Biochemist: This site on the DUF4873 domain-containing protein from Streptomyces mixes a greasy tryptophan with polar loops and charged side chains. How does an antibody Fv satisfy them all?

The target: MNDDEVYDGPASLTVAGVAQEARVRLAGRIDPIDGKYHWQGTVVAASSPEKLSGGLAVSVTIGSRTAEGRLAEQTPWGSYSITGVGAPPFDQAELD

The starting Fv, numbered sequentially along each chain: VH: QVQLVQSGSELKKPGASVKVSCKASEYTFNRYDMNWVKQAPGQGFEWMGWIDIIIGEPTYAQGFTGRFVFSLDTSVSTAYLQISSLKAEDTATYYCANTYSVSKDYWGQGTTVTVSS VL: DVVMTQTPPSLPVNPGEPASISCRSSQSLLNSNGNSNLHWYLQKPGQSPQLLIYKGSKLASGVPDRFSGSGSGTDFTLKISWVEAEDVGVYFCSQGVGESPTFGGGTKLEIK

Backbone model:
């Protein structure tokens, strides 16, 4: 399958200083080319999805962890992708 | 280049089951969703829901939460739609679809399921 | 659910003439960034849909610029500045607000 660390659950998304509750599905792994942790995923649901906008920086908070990422433009199906490099906002222990 | 290739059309009797496959090209690795869409004859489209390609967790639209099951076999890059206890109203063409970017999406060629006695 | 109402249901047009298709949503599709989550698709005979216009007015990849979209909020229009034989098919508007996309009933464009 894949070796990615995976998170599916609630998160707080902060865009331009405004926080909202969301559900995210994120996965990540060490990229062997640059040696850095890369994580990515989808905003599955959000309390105010119309306030999300592609191209914007986003802070993702899960429990006590916060990580910086970027939103891709909303797809015609209504979804947003998030990507980030560095320590993710999750680990496998938080999924249990 | 992303391609979605669906299984062939099927003729079924009421009460039977059908499993539609949708095989994605290897170059869909950075895609997270596969949507399923129903188009009844002479009608528009109904979104049935989607499945997360990485985690394999489905989300169903209202009205598609009973007899409909989305699943994956990631070893062959294939998504599945299974419909059980087929009814005449299930007669439709079913599409899988995902989005490569905001300005471009990909649809399978469609699988027509015909349910008749 | 957001209801998408599309008119006309059928649109016969001579080659070279303009065409216009209307789509109305039951609630505003406007995002905070000023874009509307309204999209237009063409389903040519015997084919799957292809995206023409996204976010109300933006041309999808590979689509000729004789197609244009306008409108905001709840009222939207797809225009073809001149119709060619390859434009035959059924046109659908769609919305992607939140988690439940919905589609208009379609407009069948035919060459007279």
């Amino acid at each position: 399958m894949n070796d990615d660390e995976v998170y599916d659950g609630p998160a707080s998304l902060t865009v331009a200083g405004v926080a909202q509750e969301a559900r995210v599905r994120l996965a990540g792994r060490i990229d062997p080319i640059d040696g850095k942790y890369h994580w990515q995923g989808t905003v599955v649901a959000a309390s105010s999805p119309e306030k999300l906008s592609g191209g914007l920086a986003v802070s993702v908070t899960i429990g006590s962890r916060t990580a910086e990422g970027r939103l891709a433009e909303q797809t015609p199906w209504g979804s947003y992708s998030i990507t980030g490099v560095g320590a993710p906002p999750f680990d496998q222990a938080e999924l249990d | 280049q992303v391609q979605l290739v669906q299984s062939g059309s099927e003729l079924k009797k009421p009460g039977a089951s059908v499993k539609v496959s949708c095989k994605a090209s290897e170059y869909t690795f950075n895609r997270y969703d596969m949507n399923w869409v129903k188009q009844a004859p002479g009608q528009g489209f109904e979104w049935m829901g989607w499945i997360d390609i990485i985690i394999g967790e489905p989300t169903y639209a209202q009205g598609f939460t009973g007899r409909f099951v989305f699943s994956l076999d990631t070893s062959v890059s294939t998504a599945y739609l299974q419909i059980s206890s087929l009814k005449a109203e299930d007669t439709a063409t079913y599409y899988c679809a995902n989005t490569y970017s905001v300005s471009k999406d990909y649809w399978g060629q469609g699988t027509t399921v015909t349910v008749s006695s | 659910d957001v209801v998408m109402t599309q008119t006309p249901p059928s649109l016969p047009v001579n080659p070279g003439e303009p065409a216009s298709i209307s789509c109305r949503s039951s609630q505003s599709l406007l995002n905070s960034n000023g874009n509307s989550n309204l999209h237009w698709y063409l389903q040519k005979p015997g084919q799957s849909p292809q995206l023409l216009i996204y976010k109300g007015s933006k041309l999808a990849s590979g689509v000729p610029d004789r197609f244009s979209g306008s409108g905001s909020g709840t009222d939207f229009t797809l225009k073809i500045s001149w119709v060619e034989a390859e434009d035959v098919g059924v046109y659908f508007c769609s919305q992607g607000v939140g988690e439940s996309p919905t589609f208009g009933g379609g407009t069948k464009l035919e060459i007279k």

Structural biologist: All structures and binding effects here are computed, not measured. Initially, both chains surround target W77, heavy CDR-H2 covers target R25, and light CDR-L1 meets target E50, S53 and Q74. Each step modifies the best design so far, the reference.

Biochemist: What does light Y54N do in the framework?

Structural biologist: Predicted affinity decreases. The tyrosine has no steady target contact, yet the variant cannot be placed reliably. Perhaps the ring supports neighboring loops; the contacts offer no explanation.

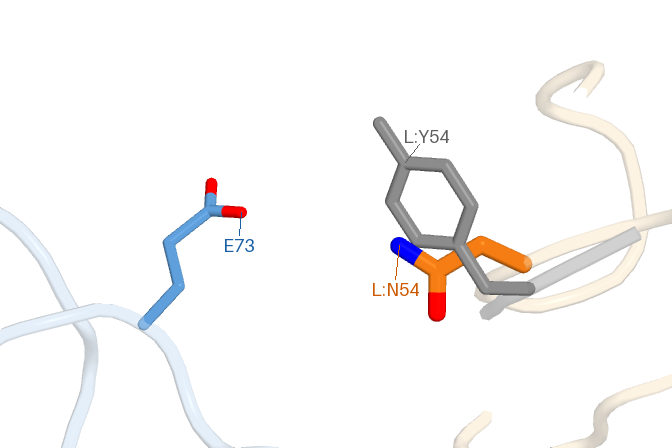
Light Y54N near target E73, overlaid on the reference pose, with the old side chain gray, the new one orange and the target blue. Only one of the repeated predictions is pictured each time, with dashes for its possible hydrogen bonds; only those that persist from model to model count as bonds in the text.

Biochemist: And heavy T59G with light N31S?

Structural biologist: The pair underperforms in silico, with an uncertain pose. In the reference, heavy T59 grazes target R25 and light N31 hydrogen-bonds to target Q74. Serine may be too short, or glycine may loosen CDR-H2.

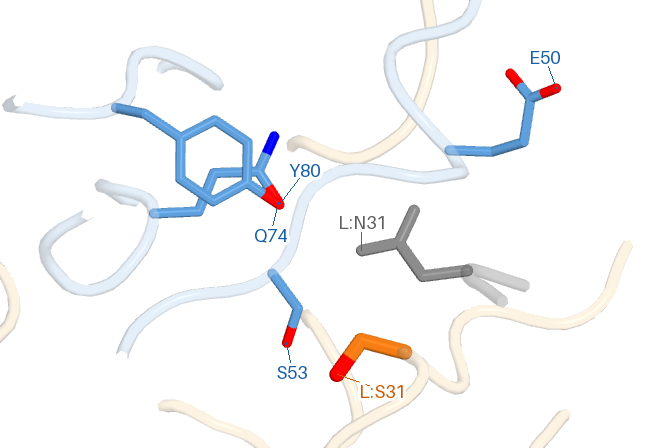
Light N31S with target E50, S53, Q74 and Y80.

Biochemist: What about light N37M in CDR-L1?

Structural biologist: Predicted affinity increases, making this the reference. Asparagine's hydrogen bond to target Q74 gives way to methionine packing. Nearby, light S32 and N33 gain hydrogen bonds to the backbone of target L52 and G54, although some other contacts disappear. A flexible nonpolar chain may let this loop settle better.

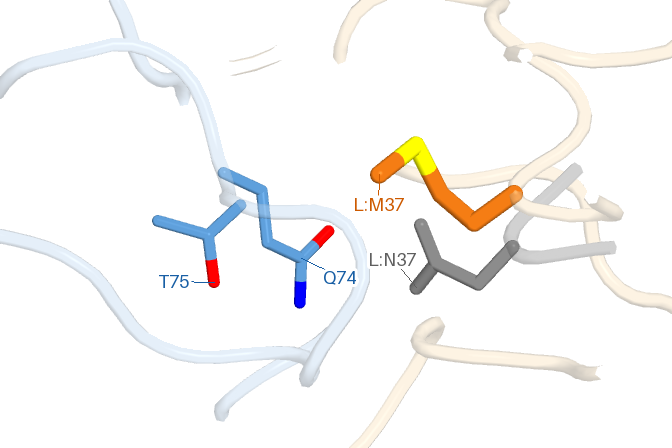
Light N37M with target Q74 and T75.

Biochemist: Light Q95V, in CDR-L3?

Structural biologist: It underperforms badly in silico, and no dependable pose emerges. Glutamine only brushes target P76, so any important role probably lies in shaping the binder itself.

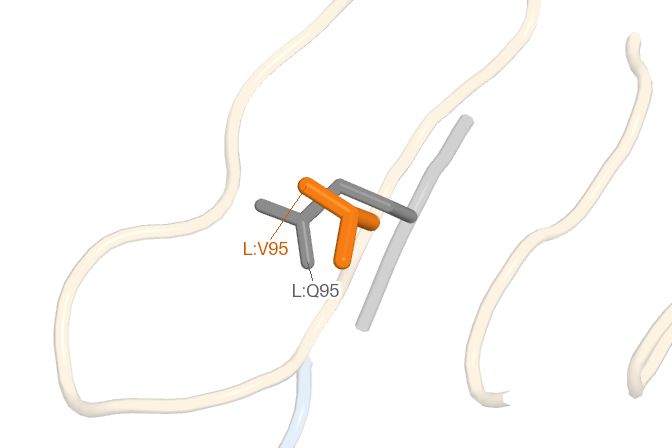
Light Q95V, with no target residue close enough to draw.

Biochemist: How does heavy F29G fare with light G96Y?

Structural biologist: Predicted affinity decreases sharply, and the pose is unresolved. Heavy F29 has no persistent target contact but may brace CDR-H1. Light G96 hydrogen-bonds through its backbone to target Q74, where tyrosine may not fit. Either substitution could be responsible.

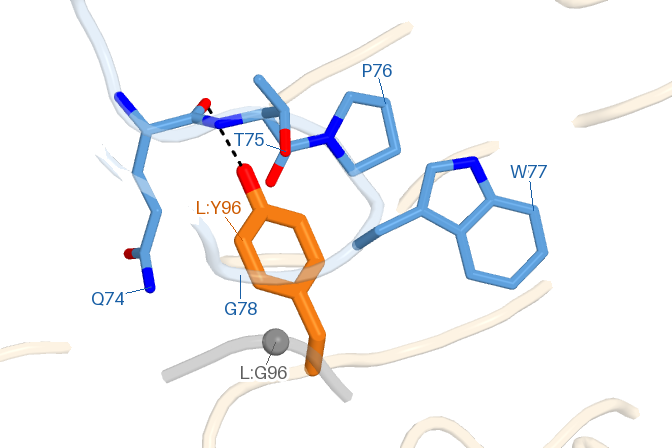
Light G96Y with target Q74 through G78.

Biochemist: And next door, light V97T?

Structural biologist: Predicted affinity is essentially unchanged, so the reference stays. Both residues hydrogen-bond to target Q74 through their backbone, which presumably makes this similarly shaped side chain acceptable.

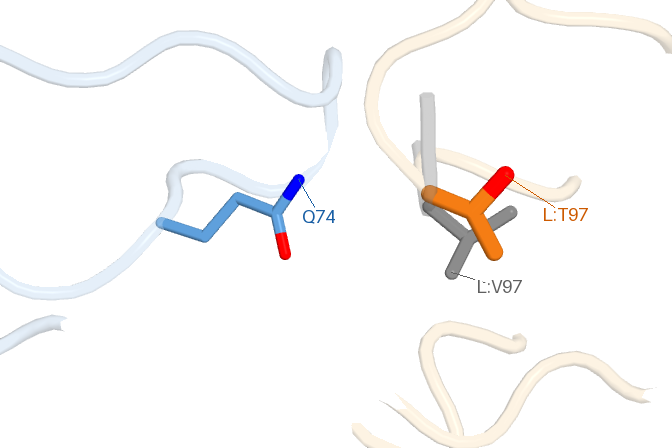
Light V97T with target Q74.

Biochemist: Heavy T59S together with light N33D?

Structural biologist: They underperform markedly in silico, leaving the pose in doubt. In the reference, heavy T59 hydrogen-bonds to target R25, while light N33 rests on target S53 and bonds to the G54 backbone. Aspartate lacks asparagine's hydrogen-bond donor, a plausible cost, though the serine may contribute.

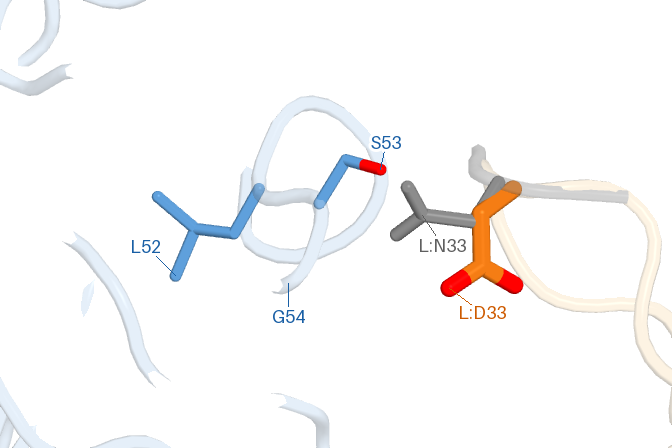
Light N33D with target L52, S53 and G54.

Biochemist: What happens with heavy D105V and light E99R?

Structural biologist: Predicted affinity increases greatly, and both enter the reference. In CDR-H3, aspartate hardly reaches target W77, whereas valine packs against both P76 and W77. In CDR-L3, arginine keeps glutamate's contact with target P49 but loses those with A45 and A46. Replacing a charge beside nonpolar rings may help, as may removing an acid near target E50; their shares are unknown.

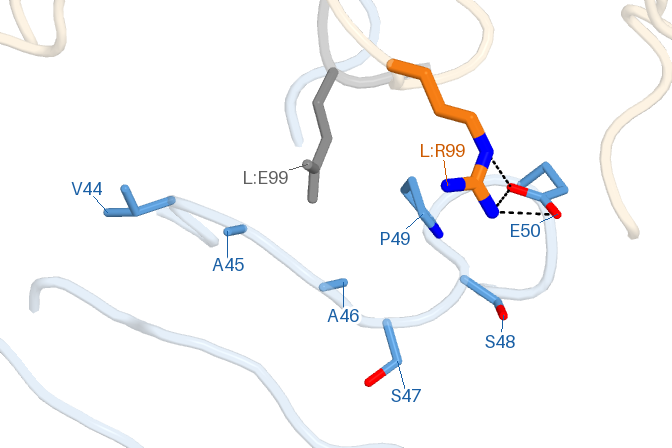
Light E99R with target V44 through E50.

Biochemist: Then heavy I54L with light R99L?

Structural biologist: Predicted affinity holds about level, and neither is kept. Heavy L54 packs on target Q40, which isoleucine only skims. Light L99 retains target P49 and adds A45. Unless the effects cancel, positive charge seems dispensable there.

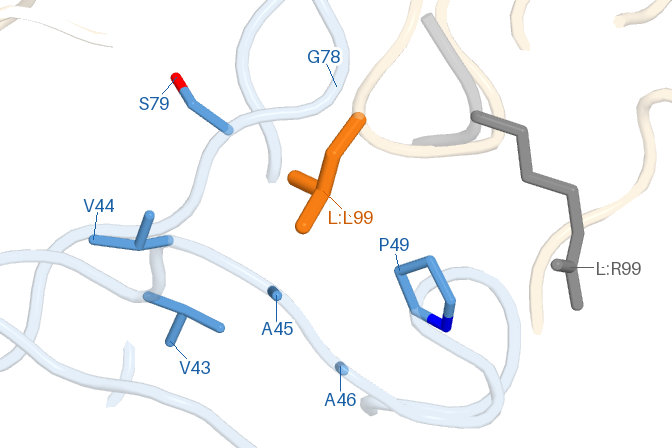
Light R99L with target residues including A45 and P49.

Biochemist: Heavy Y32W and heavy V105S?

Structural biologist: This combination underperforms in silico. Tryptophan loses tyrosine's packing on target T75, while serine gives up valine's fit against target P76 and scarcely meets W77. Lost nonpolar contact at either position could explain it.

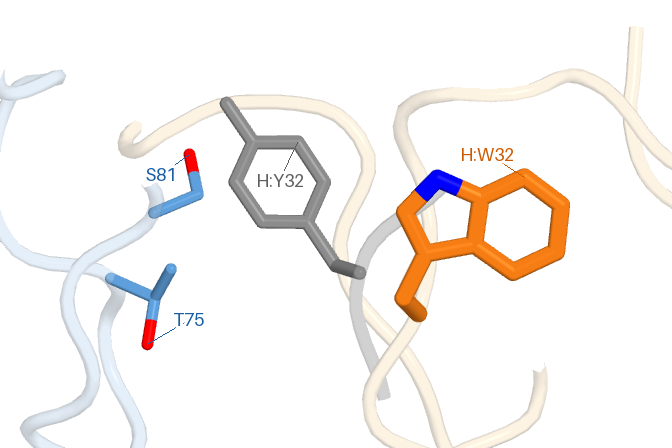
Heavy Y32W with target T75 and S81.

Biochemist: What of light M37E with light P101V?

Structural biologist: There is a large decrease in predicted affinity. The new residues still touch target Q74 and W77, respectively, but light S32 and H39 lose hydrogen bonds to the target backbone. Burying glutamate's charge may be costly, and valine may reshape CDR-L3.

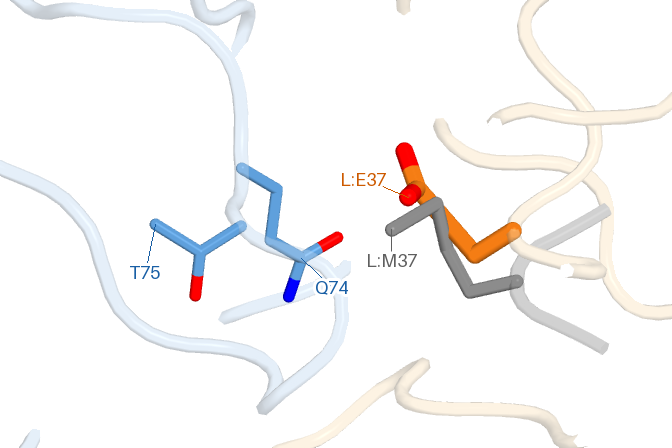
Light M37E with target Q74 and T75.

Biochemist: And light P101A alone?

Structural biologist: Predicted affinity decreases. Alanine, like proline, packs on target W77, so the contacts do not explain it. Proline's ring may hold the loop in shape, which valine could not do either.

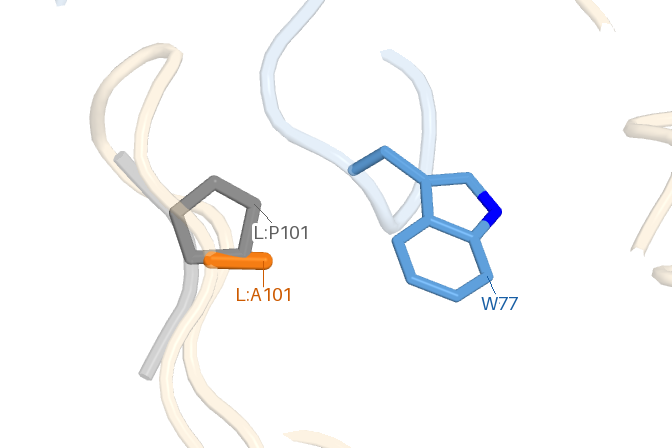
Light P101A with target W77.

Biochemist: How about heavy Y32R with heavy E57R?

Structural biologist: Together they outperform in silico and become the reference. In CDR-H1, heavy R32 trades packing on target T75 for hydrogen bonds to Q40 and S81 and packing on G41 and T42. In CDR-H2, heavy R57 keeps glutamate's contacts with target R25 and adds salt bridges to D3, D8 and D96. Arginine plausibly suits that acidic cluster, but both substitutions add contacts, so neither earns sole credit.

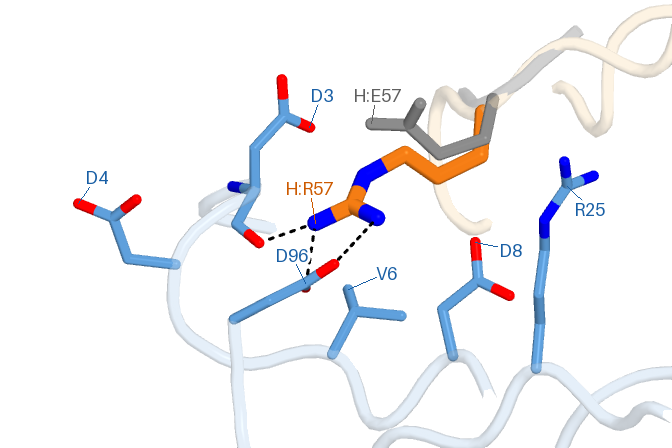
Heavy E57R with target D3, D4, V6, D8, R25 and D96.

Biochemist: Heavy V102G with light G96L?

Structural biologist: Predicted affinity decreases steeply. Heavy G102 loses valine's packing on target E73. Light L96 adds packing along target P76 to G78 but forfeits glycine's backbone hydrogen bond with G78, and light N31 releases target Q74. Bulk may disrupt this close approach, though both enlargements of light G96 come with a second substitution.

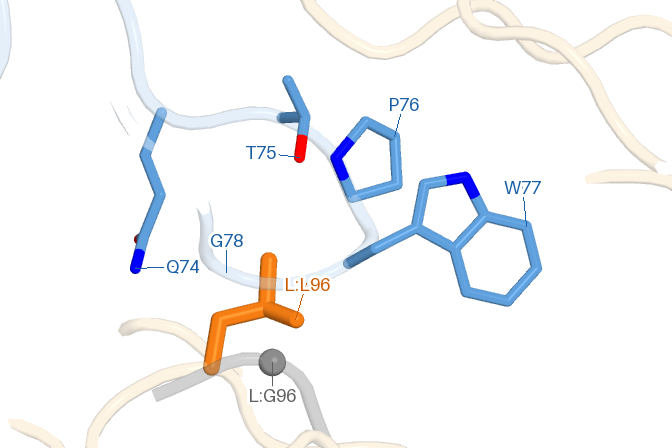
Light G96L with target Q74 through G78.

Biochemist: And heavy R57D with light R99P?

Structural biologist: The variant underperforms by a wide margin in silico. Heavy D57 gains a salt bridge to target R25 but loses arginine's three and sits near the like-charged target D8. Light P99 keeps target P49 but loses the salt bridge that arginine now makes with E50. Charge repulsion is a likely cost, and proline may also strain its loop.

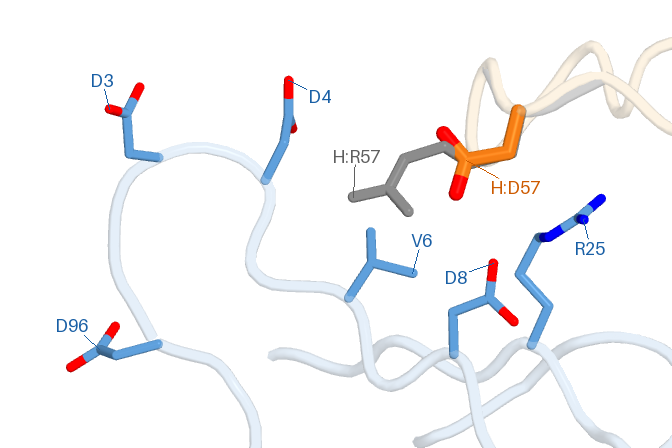
Heavy R57D with target D3, D4, V6, D8, R25 and D96.

Biochemist: What does heavy T59V do?

Structural biologist: Predicted affinity stays much the same, as does the reference. Threonine's hydrogen bond to target R25 becomes glancing contact with R25 and V44, and heavy R32 loses its bond to target S81. Neither bond appears essential.

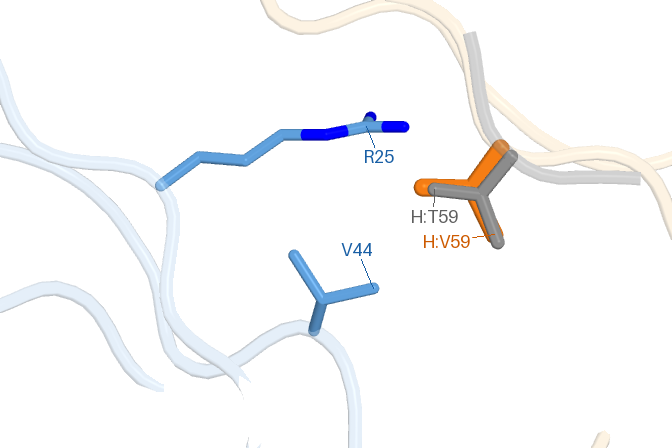
Heavy T59V with target R25 and V44.

Biochemist: Which design comes out best overall?

Structural biologist: The one carrying heavy Y32R, E57R and D105V with light N37M and E99R. It far outperforms the start in silico, with a confidently modelled interface.

Its sequence: VH: QVQLVQSGSELKKPGASVKVSCKASEYTFNRRDMNWVKQAPGQGFEWMGWIDIIIGRPTYAQGFTGRFVFSLDTSVSTAYLQISSLKAEDTATYYCANTYSVSKVYWGQGTTVTVSS VL: DVVMTQTPPSLPVNPGEPASISCRSSQSLLNSNGNSMLHWYLQKPGQSPQLLIYKGSKLASGVPDRFSGSGSGTDFTLKISWVEAEDVGVYFCSQGVGRSPTFGGGTKLEIK

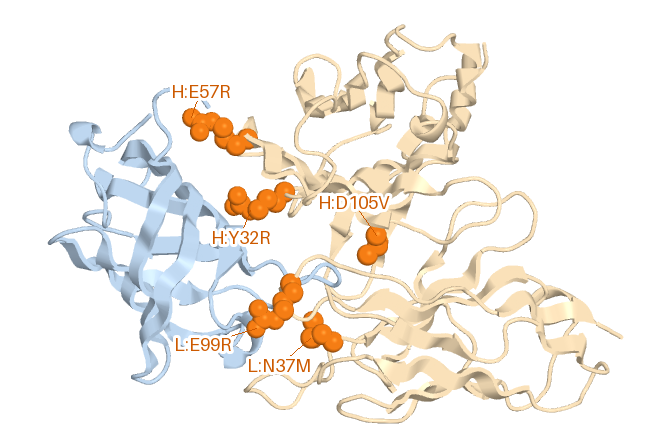
The final complex, with the target pale blue, the binder pale orange and side chains that differ from the start as orange spheres.

Biochemist: So what does this target want?

Structural biologist: The predictions favor a largely nonpolar pocket for target W77, lined by heavy V37, W47, V105 and W107 and light P101. Target Q74 suits methionine packing from light M37, alongside hydrogen bonds from light N31 and the backbone of light G96 and V97. Light S32 and N33 hold the target's E50 to S53 stretch.

At the edges, they favor heavy R57 facing the target's aspartates and heavy R32 reaching target Q40 and S81, a pairing assessed only together. Light position 99 accepts arginine or leucine against target P49.

They argue against replacing light Y54, Q95 or P101, even though the first two make little or no contact. More tentatively, since these come from paired substitutions, avoid bulk at light 96, polar side chains at heavy 105, and acids at heavy 57 or light 33 and 37.